Biochemist: The target is a guanylate cyclase domain-containing protein from Eucestoda.

Target sequence: MLPLPVAQALVAGNPVDPEAFDNVTIYFGDIVGFSLISAKSTPLQIVDLLNDIYTTFDATIEKFDVYKSQVDTIGGTYMVASGLPIRNGNLHAGEVATMALELLSLSAALVIRHLPDVPILLRIGIHSGACVAGVVGLKMPRYCLFGDTVDTASRMESASEGES

Starting minibinder: PRILKRYRYIFNAPAGPIYLRMDIMEDEEGREFIMLTQLIDPNQGYDYEVEPIDDEDFLDEDTKISISPVKKYIKRTGGIDLDEQ

This is the structural model for those sequences.
């Protein structure tokens, strides 16, 4: 989903130019051992699990000054950012860190319906820095983030694989 | 990526205690990020008597990221820094 200010500009027929943001914090999270859970699950059971997780997490994410990115994820992961599209000064790191810990608290209360003895454990990466954001595509516009801060988020995923 | 500094926390959640490992990571270009990993058992792969990590390491020139929001939240929930026990 596009951020509301971006969507409003596009409806008005205005271009949304790329914009640089100096003070952004990015959250990237996944479920530890999701491959093992997936191997013990039917596709319908995985859909049920992801719906339970995202329904719970989305309600909490709405409490914070963050933007949830439309990045396709595998393994119950997605990216959340603070400090864009509307700047929030120095609040970006605190919003993301607090949200991340609340998501950890929520995950402890969740139960995998078909695997009730297997806990849902999160692994979360948090990085702050500058990025560029803008709308890409004419027919199916997407709000995309670019730059070293976003590239570091991709490397956080690789780092989790390198610790085995 | 390599680990610059590691912290271990426990904090209270409605469903029970959460055991949290926080790593300050550095990628190949020197960019720093935080990795939070929830653990099942605080003693899993760790001796709780492992040498404590000095808080001054965050003031070291080699670490550029603030963990103050994480520490503040853990303290607010009645949690503890396992490396300061």
């Amino acid at each position: 989903m596009l951020p509301l200010p971006v969507a409003q500009a596009l409806v008005a027929g205005n271009p949304v130019d790329p914009e640089a943001f100096d003070n952004v914090t990015i959250y990237f999270g996944d479920i530890v051992g999701f491959s093992l859970i997936s191997a013990k699950s039917t596709p319908l059971q995985i859909v049920d699990l992801l719906n339970d997780i995202y329904t719970t997490f989305d309600a909490t994410i709405e409490k914070f000054d963050v933007y949830k990115s439309q990045v396709d994820t595998i393994g119950g992961t997605y990216m959340v950012a603070s400090g864009l599209p509307i700047r929030n000064g120095n609040l970006h790191a605190g919003e993301v860190a607090t949200m991340a810990l609340e998501l950890l608290s929520l995950s402890a209360a969740l139960v995998i319906r078909h695997l009730p003895d297997v806990p849902i454990l999160l692994r979360i990466g948090i990085h702050s820095g500058a990025c560029v954001a803008g709308v890409v595509g004419l027919k199916m516009p997407r709000y995309c983030l670019f730059g070293d801060t976003v590239d570091t988020a991709s490397r956080m995923e690789s780092a989790s694989e390198g610790e085995s | 990526p390599r680990i610059l500094k590691r912290y271990r926390y426990i904090f209270n959640a409605p469903a029970g205690p959460i055991y949290l490992r926080m790593d300050i990571m550095e990628d190949e270009e020197g960019r720093e990020f935080i990795m939070l990993t929830q653990l099942i058992d605080p003693n899993q792969g760790y001796d709780y008597e492992v040498e404590p990590i000095d808080d001054e390491d965050f003031l070291d020139e080699d670490t550029k990221i603030s963990i103050s929001p994480v520490k503040k939240y853990i303290k607010r929930t009645g949690g503890i820094d396992l490396d300061e026990q």

Structural biologist: All structures and binding outcomes here are computed predictions, not measurements.

Biochemist: The first candidate changes binder leucine 36 to arginine. Leu36, in strand 3, makes a backbone hydrogen bond with target Ile124. Does the substitution bring stronger predicted binding?

Structural biologist: No, predicted binding weakens greatly, and no reliable bound arrangement emerges. The charge probably cannot settle among the nearby nonpolar target residues. The starting design remains the incumbent.

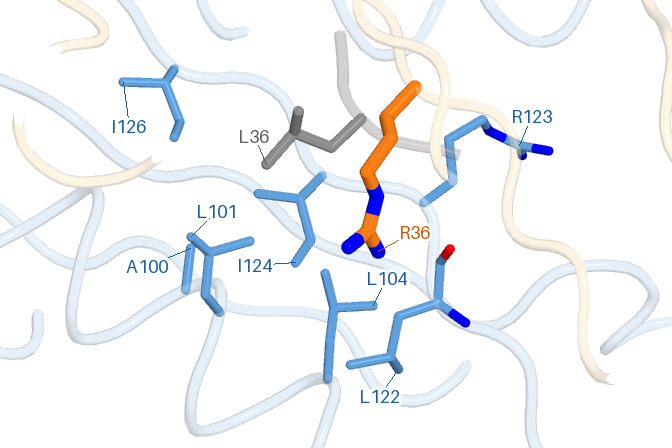
Leucine 36 to arginine, overlaid on the earlier pose, with the old side chain gray, the new one orange and target residues, including Leu104 and Ile124, blue. Dashes in these pictures mark polar contacts in a single prediction; the description keeps to bonds found in a majority of the models.

Biochemist: Binder Ala13, in strand 1, rests against target Ser105. Is alanine 13 to leucine expected to increase affinity?

Structural biologist: No, a decrease is expected. Leucine still meets Ser105, but binder Ala15 leaves target Ala108 and Ala109, and binder Pro69 leaves target Gly94. The extra bulk may wedge the surfaces apart.

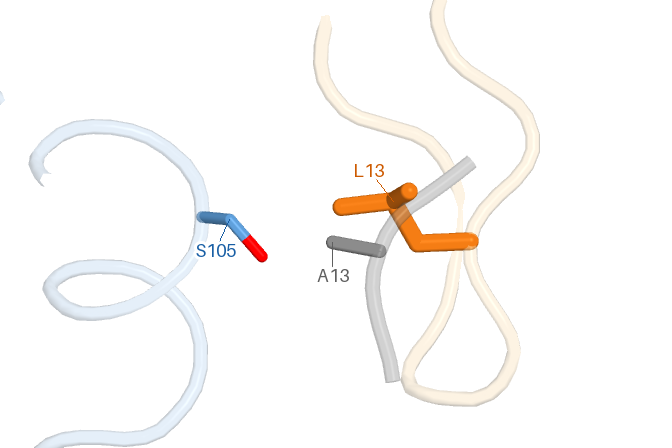
Alanine 13 to leucine, beside target Ser105.

Biochemist: Tyr73, in the binder's helix, lies against target Thr98, Leu101 and Glu102. Weaker or stronger in the prediction: tyrosine 73 to arginine?

Structural biologist: Weaker. Arginine finds no lasting contact, and the binder shifts. The ring probably covers this target helix better than a flexible, charged chain can.

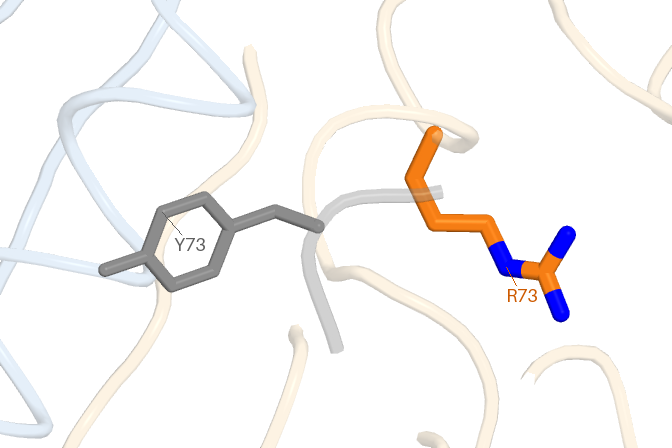
Tyrosine 73 to arginine, with the old binder overlaid on the new pose.

Biochemist: Next come isoleucine 34 to phenylalanine, threonine 37 to phenylalanine and tyrosine 73 to glutamine. In binder strand 3, Ile34 pairs backbones with target Ile126, and Thr37 grazes target Leu122 and Arg123. Suppose I say these would impair recognition. True?

Structural biologist: True, predicted recognition suffers severely, with no credible docking. Crowding along the strand or losing the tyrosine ring could be responsible, but the effects cannot be separated.

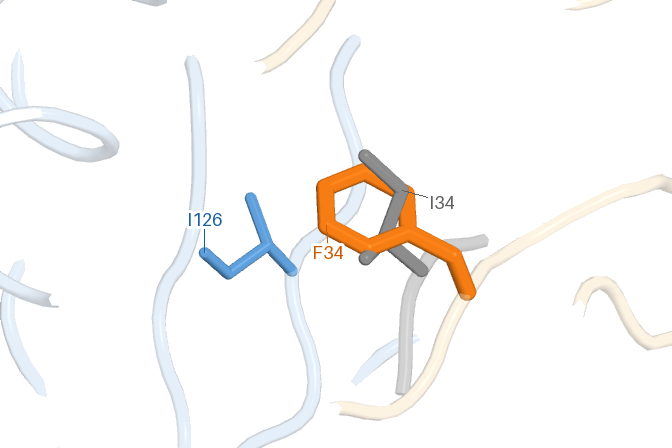
Isoleucine 34 to phenylalanine, beside target Ile126.

Biochemist: Val70, in the binder's helix, lightly touches target Ala97 and Leu101. Tell me whether valine 70 to asparagine improves predicted affinity.

Structural biologist: No, it drops. Asparagine holds no contact, and the binder shifts, losing packing against target Gly94, Asp148 and Ala159. A polar amide probably suits this nonpolar patch poorly.

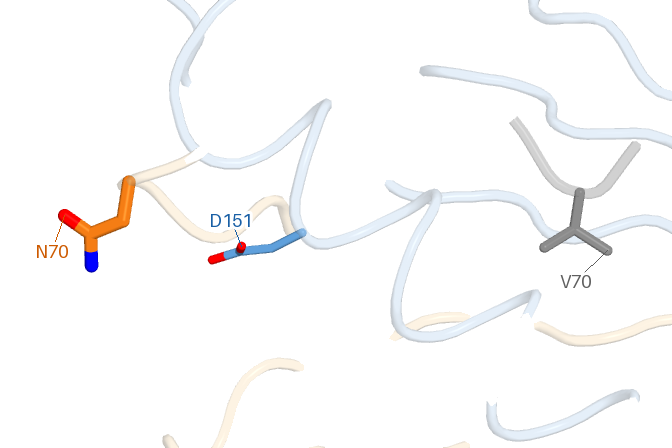
Valine 70 to asparagine, near target Asp151, with the old binder overlaid on the new pose.

Biochemist: Now take proline 14 to isoleucine, leucine 20 to aspartate and glutamate 32 to tyrosine. The binder's loop residue Pro14 brushes target Ser105, Leu20 in strand 2 contacts target Leu104, and Glu32 in strand 3 hydrogen-bonds through its backbone to target His127. Is this likely to hurt the interaction?

Structural biologist: Yes, it likely hurts badly, and no convincing complex forms. I suspect the aspartate's charge beside Leu104, though none of these substitutions is tested alone.

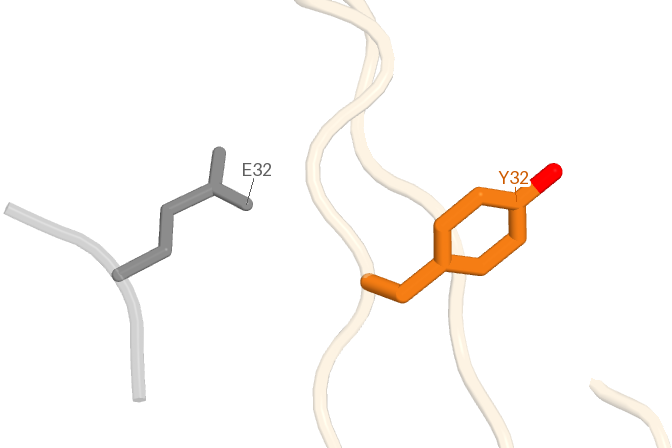
Glutamate 32 to tyrosine, overlaid on the earlier pose.

Biochemist: Binder Phe33, in strand 3, sits against target His127, Thr152 and Met156. Does phenylalanine 33 to glutamate give stronger modelled binding than the incumbent's?

Structural biologist: No, modelled binding weakens. Glutamate touches and hydrogen-bonds to His127, but gives up the other contacts. The binder shifts, and its Glu32 loses the bond to His127. A short acidic side chain seems to fill this site poorly.

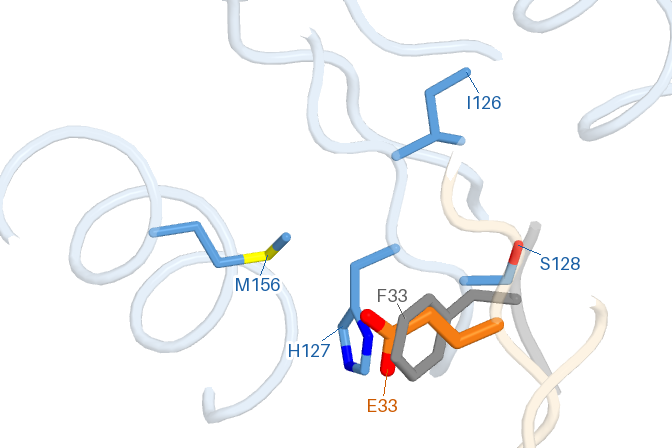
Phenylalanine 33 to glutamate, near target His127 and Met156, with the old binder overlaid on the new pose.

Biochemist: Binder Phe11, in strand 1, leans on target Leu101. Is phenylalanine 11 to leucine expected to raise affinity?

Structural biologist: Yes, an increase is expected, and this becomes the incumbent. Leucine only skims target Leu101, Leu104 and Ser105, so the contacts don't explain the gain.

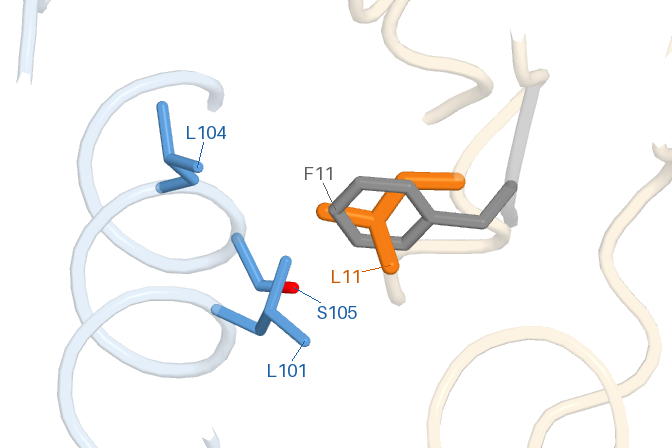
Phenylalanine 11 to leucine, with target Leu101, Leu104 and Ser105.

Biochemist: Binder Ile18, in strand 2, contacts target Ser105 and Ala108. Is predicted binding weaker or stronger with isoleucine 18 to threonine?

Structural biologist: Neither, so the incumbent stays. Threonine loses those contacts, and binder Leu20 leaves target Leu104. However, binder Leu36 now touches Leu104 and binder Gln38 hydrogen-bonds to its backbone, which may compensate.

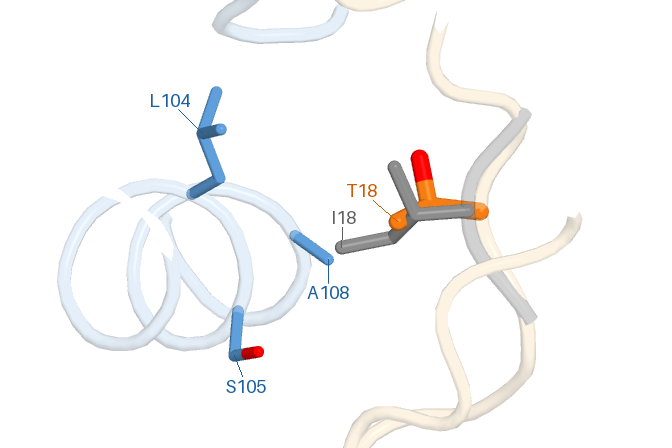
Isoleucine 18 to threonine, with target Leu104, Ser105 and Ala108.

Biochemist: Ile40, in a binder loop, touches target Leu121. Isoleucine 40 to glutamate would impair recognition: true?

Structural biologist: Not true; predicted recognition holds steady, and the incumbent stands. Glutamate lies against target Pro119 and Leu121, perhaps using its carbon chain while the charge stays in water.

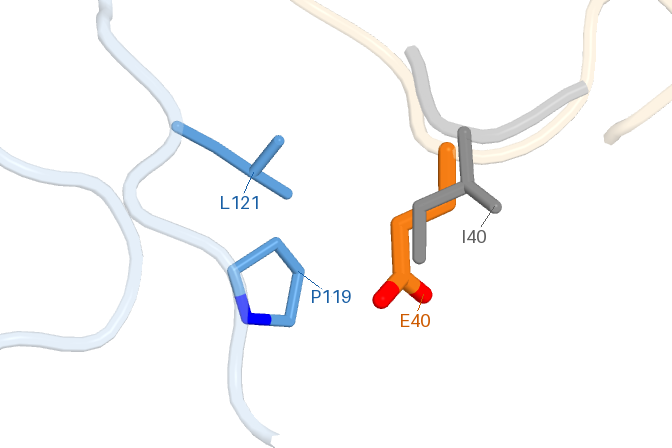
Isoleucine 40 to glutamate, with target Pro119 and Leu121.

Biochemist: Back to binder Leu36, the backbone partner of target Ile124. Tell me whether leucine 36 to glutamate improves computed affinity.

Structural biologist: No, it drops sharply, and the binder cannot be placed with confidence. Both charges fare badly here, suggesting that this side chain must be nonpolar for the strands to pair.

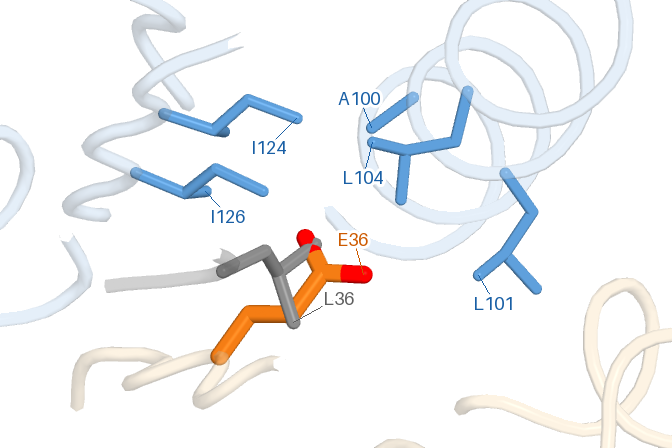
Leucine 36 to glutamate, with target Leu101, Leu104, Ile124 and Ile126.

Biochemist: Ser66, in the binder's helix, has no consistent target contact. Is serine 66 to isoleucine likely to hurt the interaction?

Structural biologist: No, it is predicted to help greatly, and it joins Leu11 in the incumbent. Isoleucine reaches target Ile126 and His127, while binder Phe33 gains target Arg155 and Ala159, and binder Pro1 regains Ala159. The larger nonpolar side chain probably fills a gap beside the paired strands.

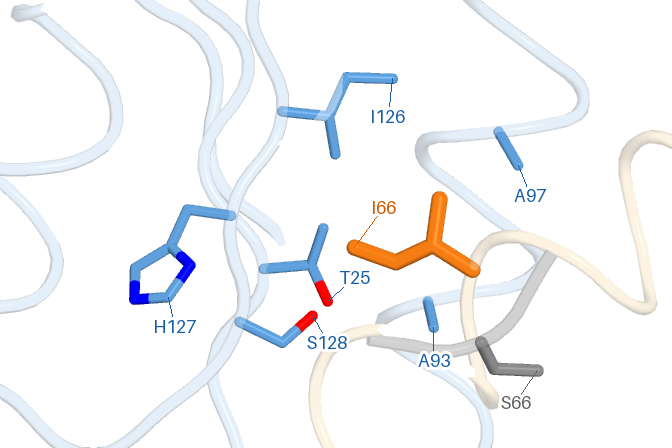
Serine 66 to isoleucine, with target Ala93, Ala97, Ile126 and His127.

Biochemist: Binder Arg31, in strand 3, forms a salt bridge with target Asp148 but sits near the positive target Arg155. Does arginine 31 to asparagine strengthen predicted binding?

Structural biologist: No, it matches the incumbent, which stays. Asparagine just brushes target Thr152 and Arg155. Losing both an attraction and a repulsion may roughly cancel out.

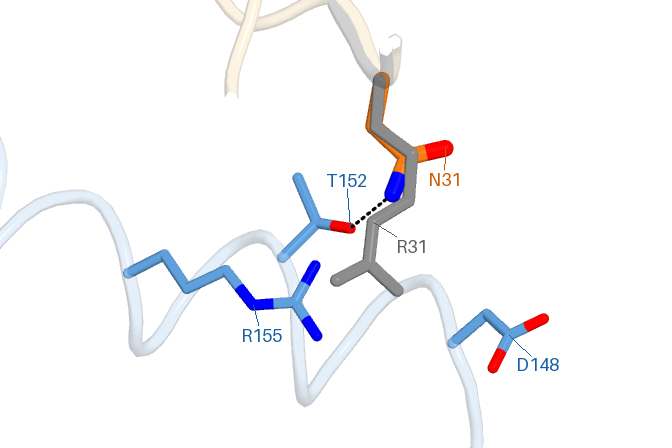
Arginine 31 to asparagine, with target Asp148, Thr152 and Arg155.

Biochemist: Consider glutamate 32 to arginine, tyrosine 46 to phenylalanine and valine 70 to isoleucine. The binder's Glu32 backbone bonds to target His127, its loop residue Tyr46 has no stable contact, and its Val70 now rests on target Leu101. Is higher affinity expected?

Structural biologist: No change is expected, so none is kept. Arg32 retains the backbone bond, which needs no particular side chain, and Phe46 stays uninvolved. Ile70 adds target Ala97, without evident benefit in this combination.

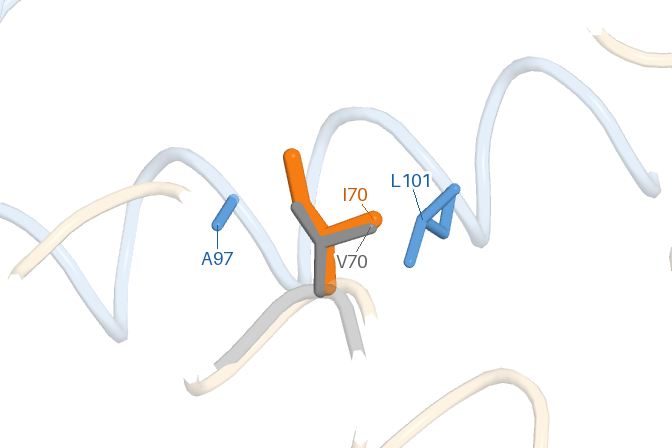
Valine 70 to isoleucine, with target Ala97 and Leu101.

Biochemist: Another candidate combines phenylalanine 33 to tryptophan, leucine 36 to isoleucine and isoleucine 40 to leucine. Binder Phe33 now touches target Thr152, Arg155 and Ala159, Leu36 pairs with target Ile124, and Ile40 meets target Leu121. Weaker or stronger, as modelled?

Structural biologist: Neither, and the incumbent holds. Trp33 contacts target His127 and Met156 instead, Ile36 keeps the backbone bond, and Leu40 adds target Pro119. Preserving nonpolar character probably makes these swaps tolerable.

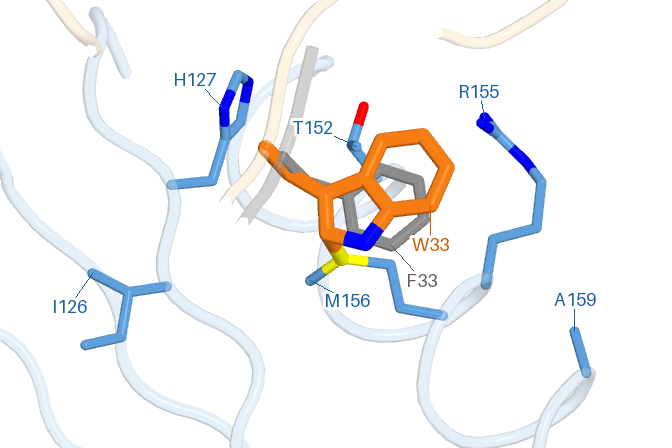
Phenylalanine 33 to tryptophan, with target His127, Thr152, Arg155 and Met156.

Biochemist: Take arginine 31 to tyrosine, aspartate 47 to tyrosine and aspartate 62 to asparagine. In the binder, Arg31 bridges to target Asp148, loop residue Asp47 lacks a regular partner, and helix residue Asp62 touches target Ser128. These would impair recognition: true?

Structural biologist: Not true; predicted recognition is unchanged, as is the incumbent. Tyr31 hydrogen-bonds to Asp148 and lies against it and target Thr152, plausibly replacing the salt bridge. Tyr47 finds no partner, and Asn62 keeps Ser128.

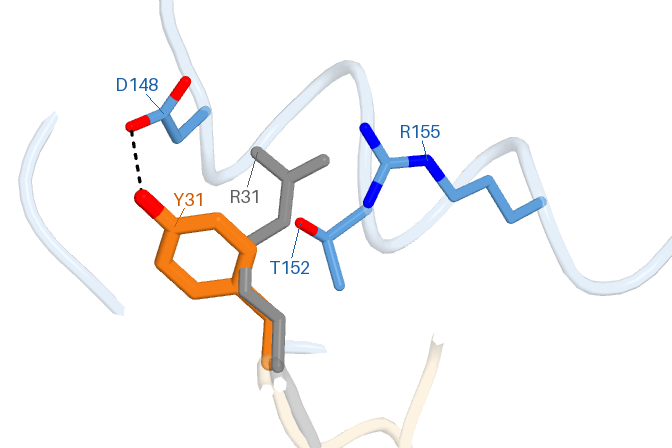
Arginine 31 to tyrosine, with target Asp148, Thr152 and Arg155.

Biochemist: What about phenylalanine 33 to lysine, proline 52 to aspartate and proline 69 to threonine? Binder Phe33 contacts target Thr152, Arg155 and Ala159, loop residue Pro52 has no persistent contact, and helix residue Pro69 meets target Gly94 and Ala97. Are they likely to hurt?

Structural biologist: No, they are predicted to help, and all three enter the incumbent. Lys33 touches target Ala153 and hydrogen-bonds to the backbone of Thr152 and Arg155. Thr69 sits against target Ala97 and Thr98, while Asp52 makes no lasting contact. An amine suits backbone carbonyl oxygens, and removing proline may relax the binder's helix, but no single substitution can take the credit.

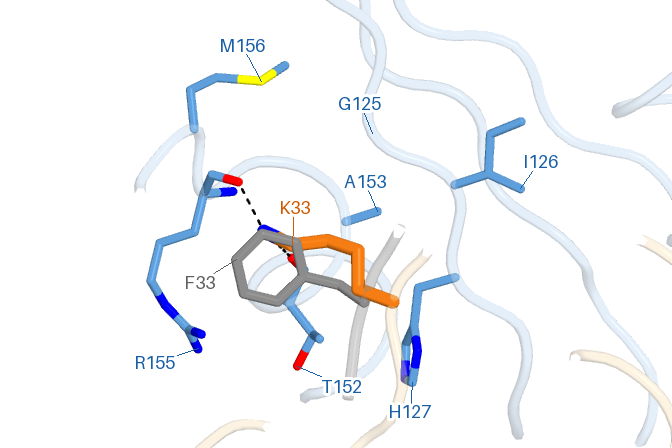
Phenylalanine 33 to lysine, with target Thr152, Ala153 and Arg155.

Biochemist: Which design ranks best overall?

Structural biologist: This one, with far stronger predicted binding than the start. It carries Leu11, Lys33, Asp52, Ile66 and Thr69.

Its sequence: PRILKRYRYILNAPAGPIYLRMDIMEDEEGREKIMLTQLIDPNQGYDYEVEDIDDEDFLDEDTKIIISTVKKYIKRTGGIDLDEQ

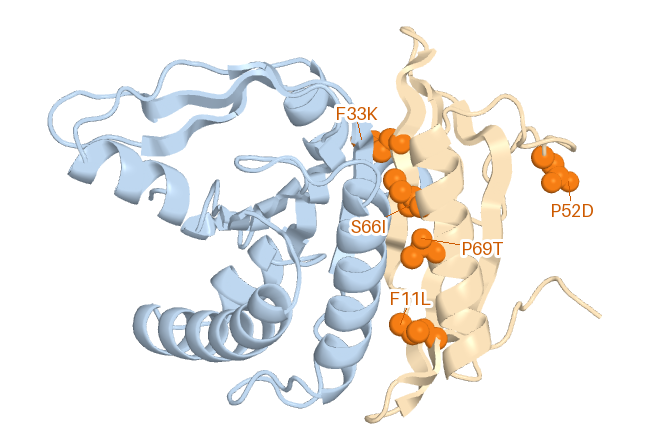
The final complex, with the target pale blue, the binder pale orange and side chains that differ from the start as orange spheres.

Biochemist: So what does this target want from a binder?

Structural biologist: The predictions favor a strand that pairs with the target's, joining binder Ile34, Leu36 and Gln38 to the backbone of target Ile126, Ile124 and Leu122. Binder position 36 should be nonpolar, like Leu11 and Leu20, which gather with it around target Leu104.

They also favor a well-packed binder helix: isoleucine at 66 against target Ala93, Ala97 and Ile126, valine or isoleucine at 70 against target Leu101, and tyrosine at 73 across target Thr98, Leu101 and Glu102. Binder position 33 accepts an aromatic ring, though the best combination has lysine there, with threonine at 69. Binder positions 18, 31 and 40 appear more forgiving.

On the binder, the predictions disfavor either charge at 36, glutamate at 33, leucine's bulk at 13, a polar amide at 70 and arginine in place of the ring at 73.